Biochemist: The target is the 16S rRNA (guanine(966)-N(2))-methyltransferase RsmD from Rhodobacterales: MRVIGGTLKGRRLSSIKAEDNMINLRPTGDRVKENLFNILLGGKFEIKIEQARILDIFAGTGALGIEAISRGGKSCTFVEKNKSCLKILNANISSFNIKDQTSIKILDATEMPLNFDEAFNLVFLDPPYRRSLGESAIRSALASNWLSDNALVVLEEGEKKNYLEGFSLEDVRKYGDTILHFFRKVPD

The starting antibody Fv, numbered sequentially along each chain, is: VH: EVQLQESGPGLVQPSQSLSITCTVSGFSPTRPLDHWVRQSPGKGLEWLGVINNYGKPQYNAAFISRLSISKDNSKSQVFFKMNSLQTNDTAIYFCVRYDGNTGGHEYWGQGTLVTVSA VL: DVLMTQTPLSLPVSLGDQASISCRSSQTLVNNNGNNLLEWYLQKPGQSPKLLIYKVSNLASGVPDRFSGSGSGTDFTLKISRVEAADLGVYYCFQILFKSLTFGGGTKLEIK

Modelled complex:
Amino acid sequence: MRVIGGTLKGRRLSSIKAEDNMINLRPTGDRVKENLFNILLGGKFEIKIEQARILDIFAGTGALGIEAISRGGKSCTFVEKNKSCLKILNANISSFNIKDQTSIKILDATEMPLNFDEAFNLVFLDPPYRRSLGESAIRSALASNWLSDNALVVLEEGEKKNYLEGFSLEDVRKYGDTILHFFRKVPD
Amino acid sequence: EVQLQESGPGLVQPSQSLSITCTVSGFSPTRPLDHWVRQSPGKGLEWLGVINNYGKPQYNAAFISRLSISKDNSKSQVFFKMNSLQTNDTAIYFCVRYDGNTGGHEYWGQGTLVTVSA
Amino acid sequence: DVLMTQTPLSLPVSLGDQASISCRSSQTLVNNNGNNLLEWYLQKPGQSPKLLIYKVSNLASGVPDRFSGSGSGTDFTLKISRVEAADLGVYYCFQILFKSLTFGGGTKLEIK
Repeated sequence: MRVIGGTLKGRRLSSIKAEDNMINLRPTGDRVKENLFNILLGGKFEIKIEQARILDIFAGTGALGIEAISRGGKSCTFVEKNKSCLKILNANISSFNIKDQTSIKILDATEMPLNFDEAFNLVFLDPPYRRSLGESAIRSALASNWLSDNALVVLEEGEKKNYLEGFSLEDVRKYGDTILHFFRKVPD
Repeated sequence: EVQLQESGPGLVQPSQSLSITCTVSGFSPTRPLDHWVRQSPGKGLEWLGVINNYGKPQYNAAFISRLSISKDNSKSQVFFKMNSLQTNDTAIYFCVRYDGNTGGHEYWGQGTLVTVSA
Repeated sequence: DVLMTQTPLSLPVSLGDQASISCRSSQTLVNNNGNNLLEWYLQKPGQSPKLLIYKVSNLASGVPDRFSGSGSGTDFTLKISRVEAADLGVYYCFQILFKSLTFGGGTKLEIK
């Protein structure tokens, strides 16, 4: 997997070991990531990437958050608890010299602590497929003040998710076995 | 203007429970964080815990075993309960409301003195 | 827990003097955006504490501009350019980055 666009374009992410991934077809990850950022930067969701407060939940290697920084994002917070993923994530951040733009939260995304910091308005989740972990993490982030009003939440899943309380589903895009959901947090 | 008023018992015997109600009136921030802070002669200001706009609490680790914070948004009330009081829990107890979206706006109650004495 | 150490414990001044109060944290207070989550409070005699400064250097509403805050990481300073009688009281720093939030021990600003 590589950075597709922006200031880090063409640079490779560290090797990924497939562990509990229900889908082993990671060669399409670059295509899905390219399509995602084309949609985000295309104006439909009114995202100003340079002003976005970005959260990457189930960060893994950091592929989505690092791409967002490469595309002009000011900063990204990564949530990850798996030690092997954290090692790879730290290696990528160091290799790309973006440590001053990143923060890593070592915690369970389904049991988030209260957020006393500024909330996030662009959120990526790439959980293990078909385990409802994405929904649980989104509910936890909402309940703990991690999401700003009108936050755009992008959920990558292997199956379609039609409903999340507190959100409007603004778009769904399918790319092979991957489904991207674009949820907007309804203002309180 | 937001106003907070603590209502508590004043005097509590050792080993008993303390309950304080914070009643909030006036125009509030959109995403309030309601904190509890106490002030004692030997320890100055001490943060006890917080509850967010959705009713999720978070506690100072030193108090987590005996502290419970809850709220009723329909009544604009925040509830503080602390068990197993001892004489060193004698303090002025404050409720404090912060704007959870931005810093720079906070509202303090006048505080309520709680004396723990046999 | 994050230890917050204030110096000095007592700061006698004459009206019109500059005043400087130090706060040191046992761990860095830098958040995910590079901001330091450090606040300053003033408690005047007989009153509840009041927020002066948030995120190190931002003045709270209604706070005069003779107050300023600075610092980063573990070392922070509150300055008053010209002390007035209304500034007397106890100053506290407060960190909000960690799960248990903590106040400093306080600095009493007093005459003479």

Structural biologist: Every structure and binding outcome here is a model's prediction, not a measurement.

Biochemist: With H: and L: marking the heavy and light chains, and target residues unprefixed, what does H:p.Leu33Thr/H:p.Gln58Gly do?

Structural biologist: Predicted affinity falls sharply. Originally, H:Leu33 in CDR-H1 grazes Phe116 and Asn145, while H:Gln58 in CDR-H2 hydrogen-bonds to the Leu114 backbone and lies against Leu114 and Phe116. Shrinking both may uncover this hydrophobic patch, but the variant has no reliable placement to inspect.

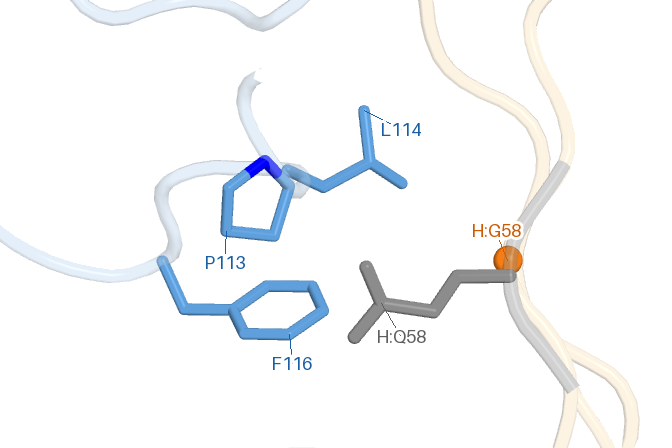
H:p.Gln58Gly overlaid on the earlier pose near Leu114 and Phe116, with the old side chain gray, the new orange and target residues blue. Throughout, dashed lines are the polar contacts of just the one model drawn; the description keeps to bonds found in a majority of the models.

Biochemist: And H:p.Asn53Tyr/L:p.Leu101Ile?

Structural biologist: It ranks far lower than the starting design. H:Asn53 normally hydrogen-bonds to Asn145, and L:Leu101 in CDR-L3 rests on Phe116. A bulky ring or a differently branched side chain could spoil those fits, though the model cannot dock this variant convincingly.

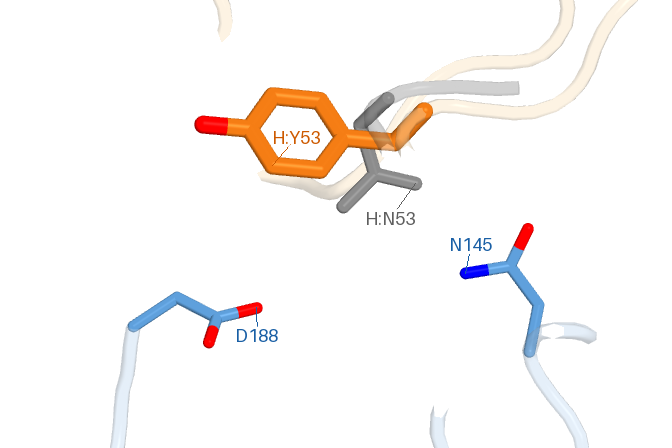
H:p.Asn53Tyr overlaid on the earlier pose beside Asn145 and Asp188.

Biochemist: What about H:p.Asn52Ala/H:p.Tyr54Phe?

Structural biologist: That pair is predicted to be harmful. H:Asn52 hydrogen-bonds to Asn145 and the Ala143 backbone, whereas alanine only brushes them. H:Phe54 still touches Asp188 but lacks the hydroxyl that bonded to it. The binder shifts, gaining CDR-H1 bonds while losing those from H:Asn53 and H:Lys56, which suggests that CDR-H2 works as a polar network.

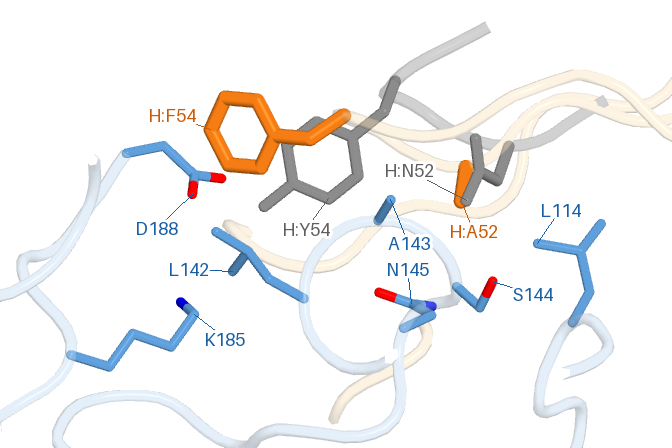
H:p.Asn52Ala/H:p.Tyr54Phe with Ala143, Asn145 and Asp188.

Biochemist: How does H:p.Asn53Gln/L:p.Asn33Gly fare?

Structural biologist: Predicted affinity rises, making this the running best. H:Gln53 keeps the amide and its bond to Asn145. In CDR-L1, L:Gly33 gives up a hydrogen bond to Glu118 and skims Asp100, while L:Asn32 moves from Phe120 to Ser103. Glycine may let the loop settle differently, but either change could be responsible.

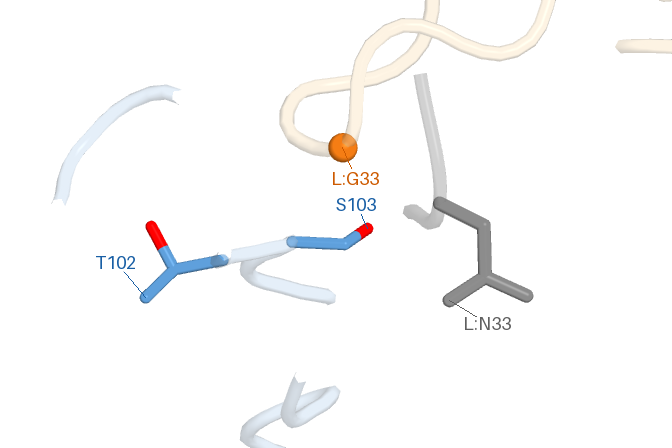
L:p.Asn33Gly near Thr102 and Ser103, with the old binder overlaid on the new pose.

Biochemist: On that background, what comes of H:p.Gln58Leu/H:p.Gly103Met?

Structural biologist: It is predicted to be very harmful. H:Leu58 trades glutamine's contacts with Leu114, including the backbone bond, for packing on Phe116. H:Met103 in CDR-H3 reaches Glu118, where glycine had no lasting contact. The pose moves, but these contacts do not explain so large a drop.

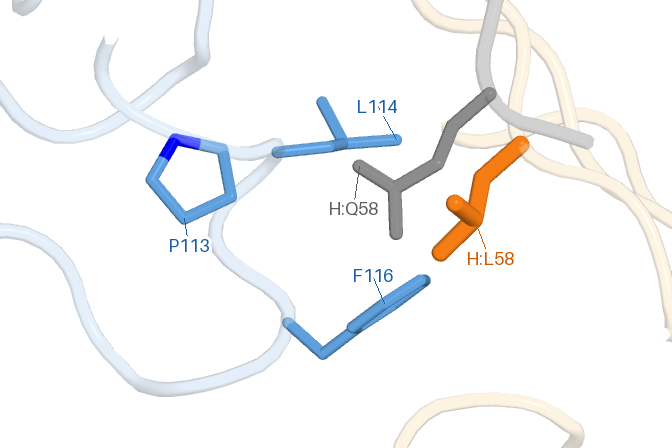
H:p.Gln58Leu beside Pro113, Leu114 and Phe116.

Biochemist: Take H:p.Arg31Lys/H:p.Leu33Pro/H:p.Tyr54Phe/H:p.Lys56Phe.

Structural biologist: This ranks far below the running best, and its position on the target is uncertain. H:Arg31 ordinarily bonds to the Leu147 backbone, H:Tyr54 to Asp188, and H:Lys56 to Ser144 and the Met112 backbone. Phenylalanine side chains cannot supply the last three bonds, and proline could distort CDR-H1 near Phe116.

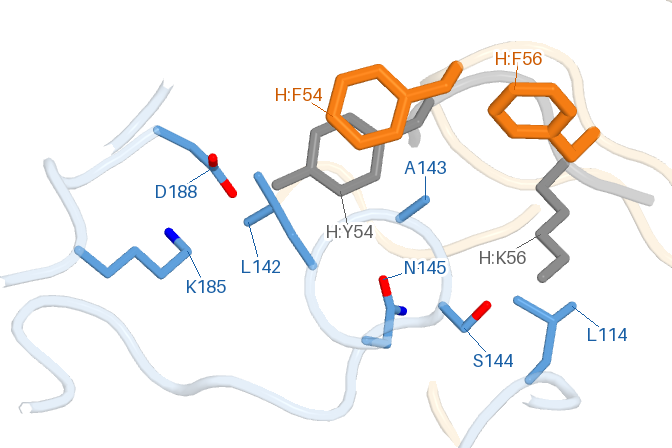
H:p.Tyr54Phe/H:p.Lys56Phe overlaid on the earlier pose near Ala143, Ser144 and Asp188.

Biochemist: What happens with L:p.Gly33Leu/L:p.Lys55Ala?

Structural biologist: There is a steep fall in predicted affinity. L:Leu33 nestles against Ser75, Gln101, Thr102 and Ser103, much more than glycine reached. However, L:Ala55 in CDR-L2 loses lysine's salt bridges to Asp117 and Glu118. Leaving that acidic pair without its partner plausibly outweighs the new packing, although leucine may itself be a poor fit.

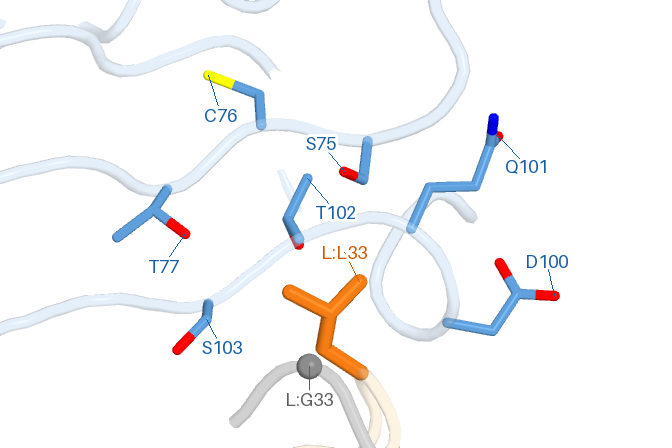
L:p.Gly33Leu among Ser75, Gln101, Thr102 and Ser103.

Biochemist: And H:p.Gln58Asp/H:p.Gly100Leu?

Structural biologist: The pair is predicted to be helpful and becomes the running best. H:Asp58 lies against Leu114 and Phe116 without glutamine's backbone bond, so that bond appears dispensable. H:Leu100 extends from CDR-H3 to Asn145, where glycine made no stable contact. H:Trp47 also meets Phe116, and L:Asn31 engages Asp117 and Glu118. Fuller coverage of this surface may explain the gain.

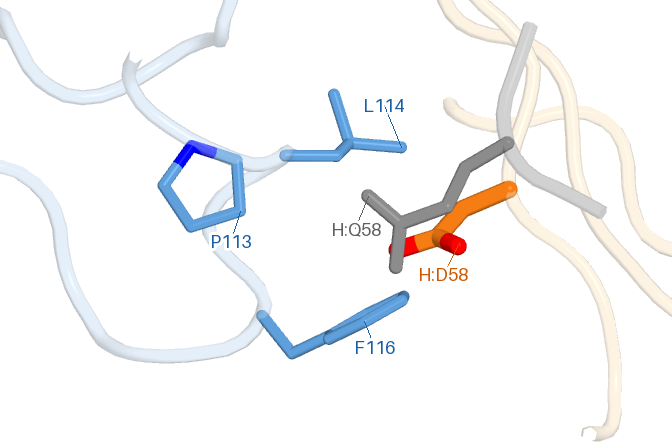
H:p.Gln58Asp beside Pro113, Leu114 and Phe116.

Biochemist: Where does H:p.Lys56Val/L:p.Gly34Ser land?

Structural biologist: It ranks lower. H:Val56 touches Leu114 but cannot make lysine's hydrogen bonds to Met112 and Ser144. L:Ser34 adds only a glancing contact with Ser103, while L:Asn31 lets go of Asp117 and Glu118, and L:Asn32 of Arg53. The cost could lie in either chain.

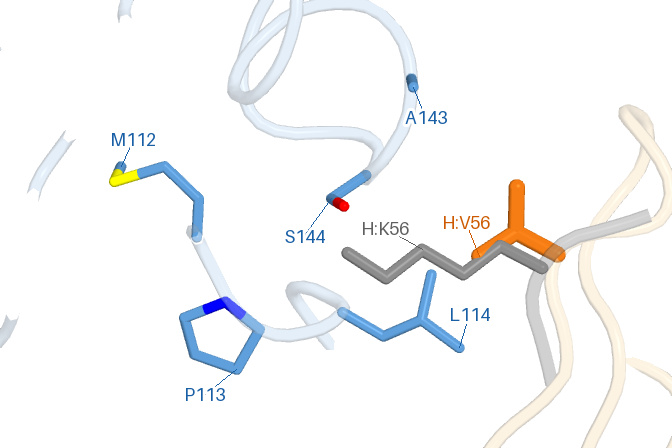
H:p.Lys56Val near Met112, Leu114 and Ser144.

Biochemist: What about H:p.Pro32Tyr/H:p.Gly103Met/L:p.Gly34Ser/L:p.Asn35Ser?

Structural biologist: Predicted affinity rises, and all four carry forward into the running best. Three previously unengaged positions now reach the target: H:Tyr32 brushes Asn145, H:Met103 leans on Glu118, and L:Ser34 hydrogen-bonds to Lys105. L:Ser35 drops asparagine's bond to Glu118. The pose shifts, bonding H:Thr30 to Asp149 and H:Arg31 to the Asp117 backbone. H:Met103 and L:Ser34 each appeared in a lower-ranked variant, so their surroundings probably matter.

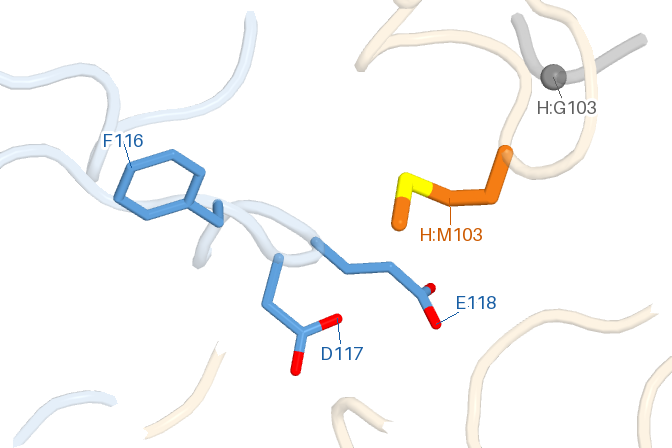
H:p.Gly103Met with Phe116, Asp117 and Glu118.

Biochemist: How does H:p.Arg31Glu/H:p.Asp58Tyr compare?

Structural biologist: Far lower in rank, with no dependable pose. In the running best, H:Arg31 bonds to the backbones of Asp117 and Asn145 and rests on Ala119. Glutamate cannot donate those bonds and would bring negative charge near Asp117 and Asp149. Tyrosine might also crowd Leu114, which H:Asp58 only skims.

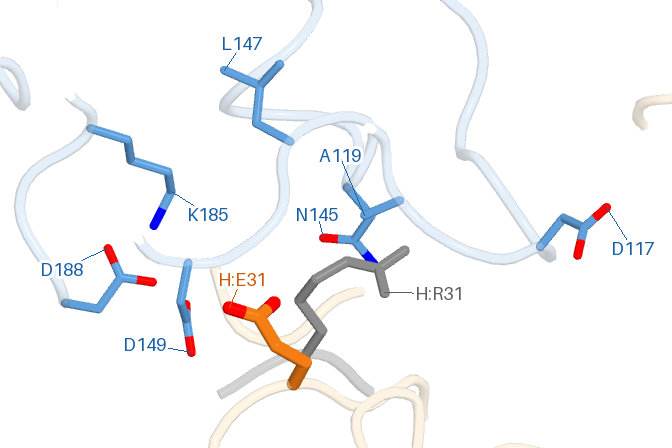
H:p.Arg31Glu overlaid on the earlier pose near Asp117, Ala119, Asn145 and Asp149.

Biochemist: And H:p.Lys56Val/L:p.Asn36Ile?

Structural biologist: This is predicted to be harmless, with no real gain, so the running best stands. H:Val56 again forfeits the bonds to Met112 and Ser144, but now packs against Ala143 as well as Leu114. Neither L:Asn36 nor L:Ile36 engages the target. Hydrophobic contact may compensate in this pose, so lysine does not look essential.

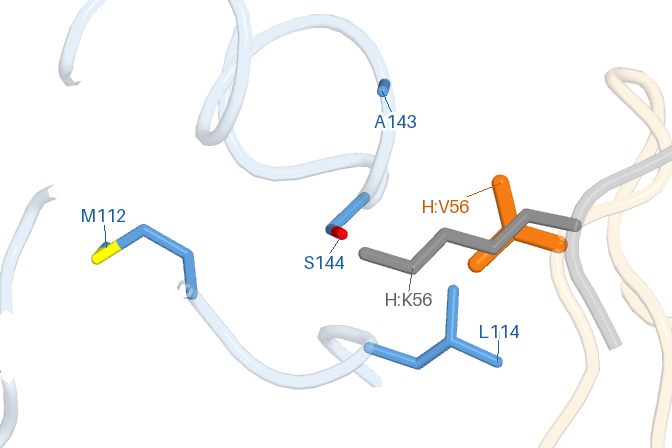
H:p.Lys56Val near Met112, Leu114, Ala143 and Ser144.

Biochemist: What follows from H:p.Tyr32Phe/H:p.Tyr54Phe/H:p.Leu100Tyr/L:p.Gly33Asp?

Structural biologist: Predicted affinity falls. H:Phe32 grazes Asn145 as before. H:Tyr100 leaves Asn145 and bonds to the Asn115 and Phe116 backbones, while L:Asp33 adds a backbone bond with Thr102. Against that, H:Phe54 loses Asp188, and H:Arg31 swaps both backbone bonds for a salt bridge to Asp149. The new bonds apparently do not repay the losses.

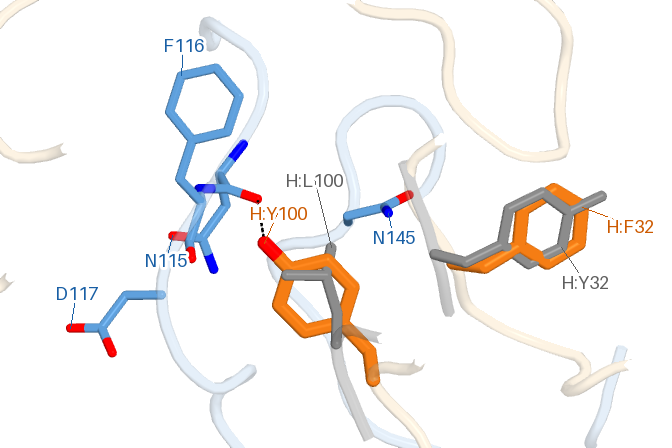
H:p.Leu100Tyr/H:p.Tyr32Phe with Asn115, Phe116, Asp117 and Asn145.

Biochemist: What does H:p.Pro57Thr/L:p.Ile96Leu do?

Structural biologist: It ranks about level and is not kept. H:Thr57 stays at the edge of Leu114, like proline. L:Leu96 in CDR-L3 touches Phe116 more lightly than isoleucine, while H:Lys56 gains packing on Ser144. Such small adjustments seem to be tolerated.

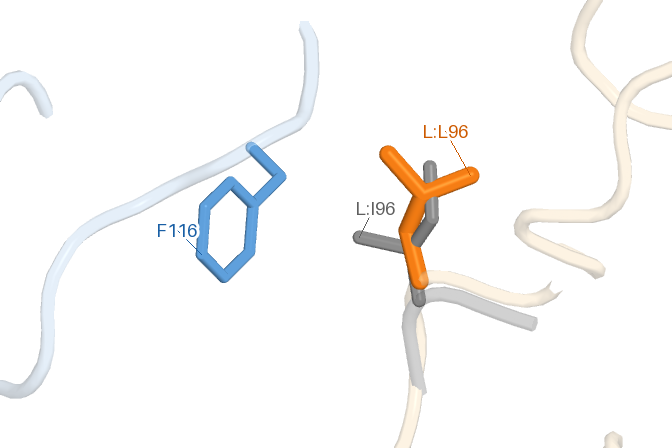
L:p.Ile96Leu beside Phe116.

Biochemist: Consider H:p.Leu33Pro/H:p.Asp58Asn/L:p.Asn32Trp/L:p.Gly33Ser.

Structural biologist: The set is predicted to be severely harmful, and no trustworthy complex emerges. In the running best, H:Leu33 packs against Phe116, H:Asp58 skims Leu114, and L:Asn32 pairs backbone to backbone with Ile104, with L:Gly33 alongside. Proline could disturb the Phe116 contact, and tryptophan with serine could crowd the target strand, but their effects cannot be separated.

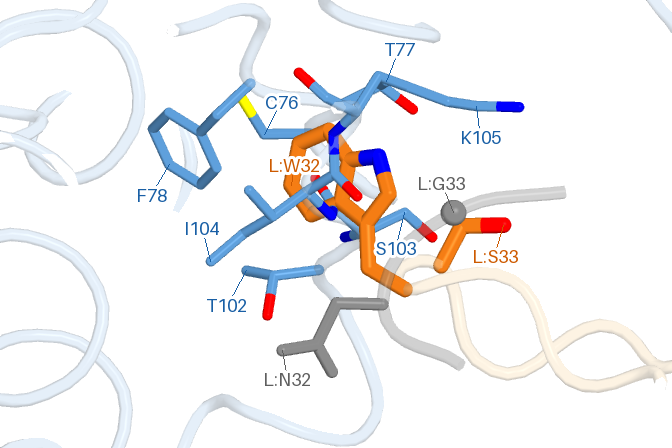
L:p.Asn32Trp/L:p.Gly33Ser overlaid on the earlier pose near Ser103, Ile104 and Lys105.

Biochemist: And H:p.Asn52Asp/H:p.Tyr54Ser/L:p.Leu37Arg/L:p.Lys55Tyr?

Structural biologist: Predicted affinity falls a long way, and the model finds no convincing arrangement. Aspartate lacks the donor group H:Asn52 offers the Ala143 backbone, and serine is probably too short to replace H:Tyr54 at Asp188. Arginine puts a charge where L:Leu37 covers Phe116, while tyrosine cannot form the salt bridges of L:Lys55. Any of these could contribute.

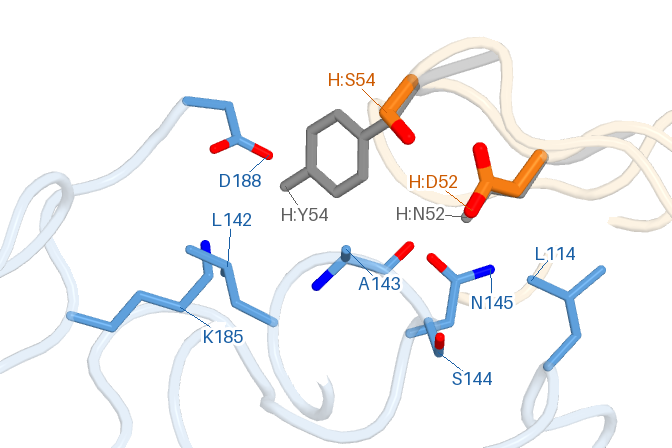
H:p.Asn52Asp/H:p.Tyr54Ser overlaid on the earlier pose near Ala143, Asn145 and Asp188.

Biochemist: Which design is best overall?

Structural biologist: The one carrying H:p.Pro32Tyr/H:p.Asn53Gln/H:p.Gln58Asp/H:p.Gly100Leu/H:p.Gly103Met and L:p.Asn33Gly/L:p.Gly34Ser/L:p.Asn35Ser. It ranks far higher than the start, with a confidently predicted interface.

Its sequence is: VH: EVQLQESGPGLVQPSQSLSITCTVSGFSPTRYLDHWVRQSPGKGLEWLGVINQYGKPDYNAAFISRLSISKDNSKSQVFFKMNSLQTNDTAIYFCVRYDLNTMGHEYWGQGTLVTVSA VL: DVLMTQTPLSLPVSLGDQASISCRSSQTLVNNGSSNLLEWYLQKPGQSPKLLIYKVSNLASGVPDRFSGSGSGTDFTLKISRVEAADLGVYYCFQILFKSLTFGGGTKLEIK

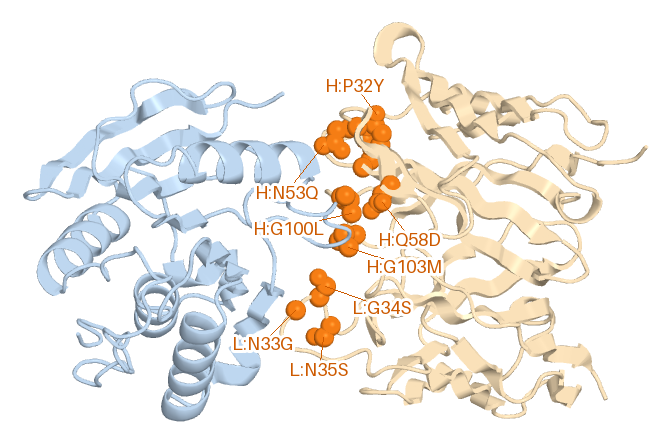
The whole final complex, with the target pale blue, the binder pale orange and side chains that differ from the start as orange spheres.

Biochemist: So what does this target want from a binder?

Structural biologist: The predictions favor a largely hydrophobic cradle for Phe116, built from H:Leu33, H:His35, H:Val50, H:Leu100, L:Leu37, L:Ile96 and L:Leu101. Around it, they favor amides at H:Asn52 and H:Gln53 for Asn145, the hydroxyl of H:Tyr54 for Asp188, backbone hydrogen bonds from H:Arg31, and the positive charge of L:Lys55 for Asp117 and Glu118. In CDR-L1, small residues at L:Gly33 and L:Ser34 seem to suit the strand from Ser103 to Lys105. H:Lys56, H:Pro57 and L:Ile96 allow some latitude.

The predictions argue against replacing H:Leu33, H:Asn52, H:Tyr54 or L:Lys55, and against an acid in place of H:Arg31. Each was only tested alongside other changes, so the individual blame is inferred. Overall, they favor extending the contact surface while keeping these anchors.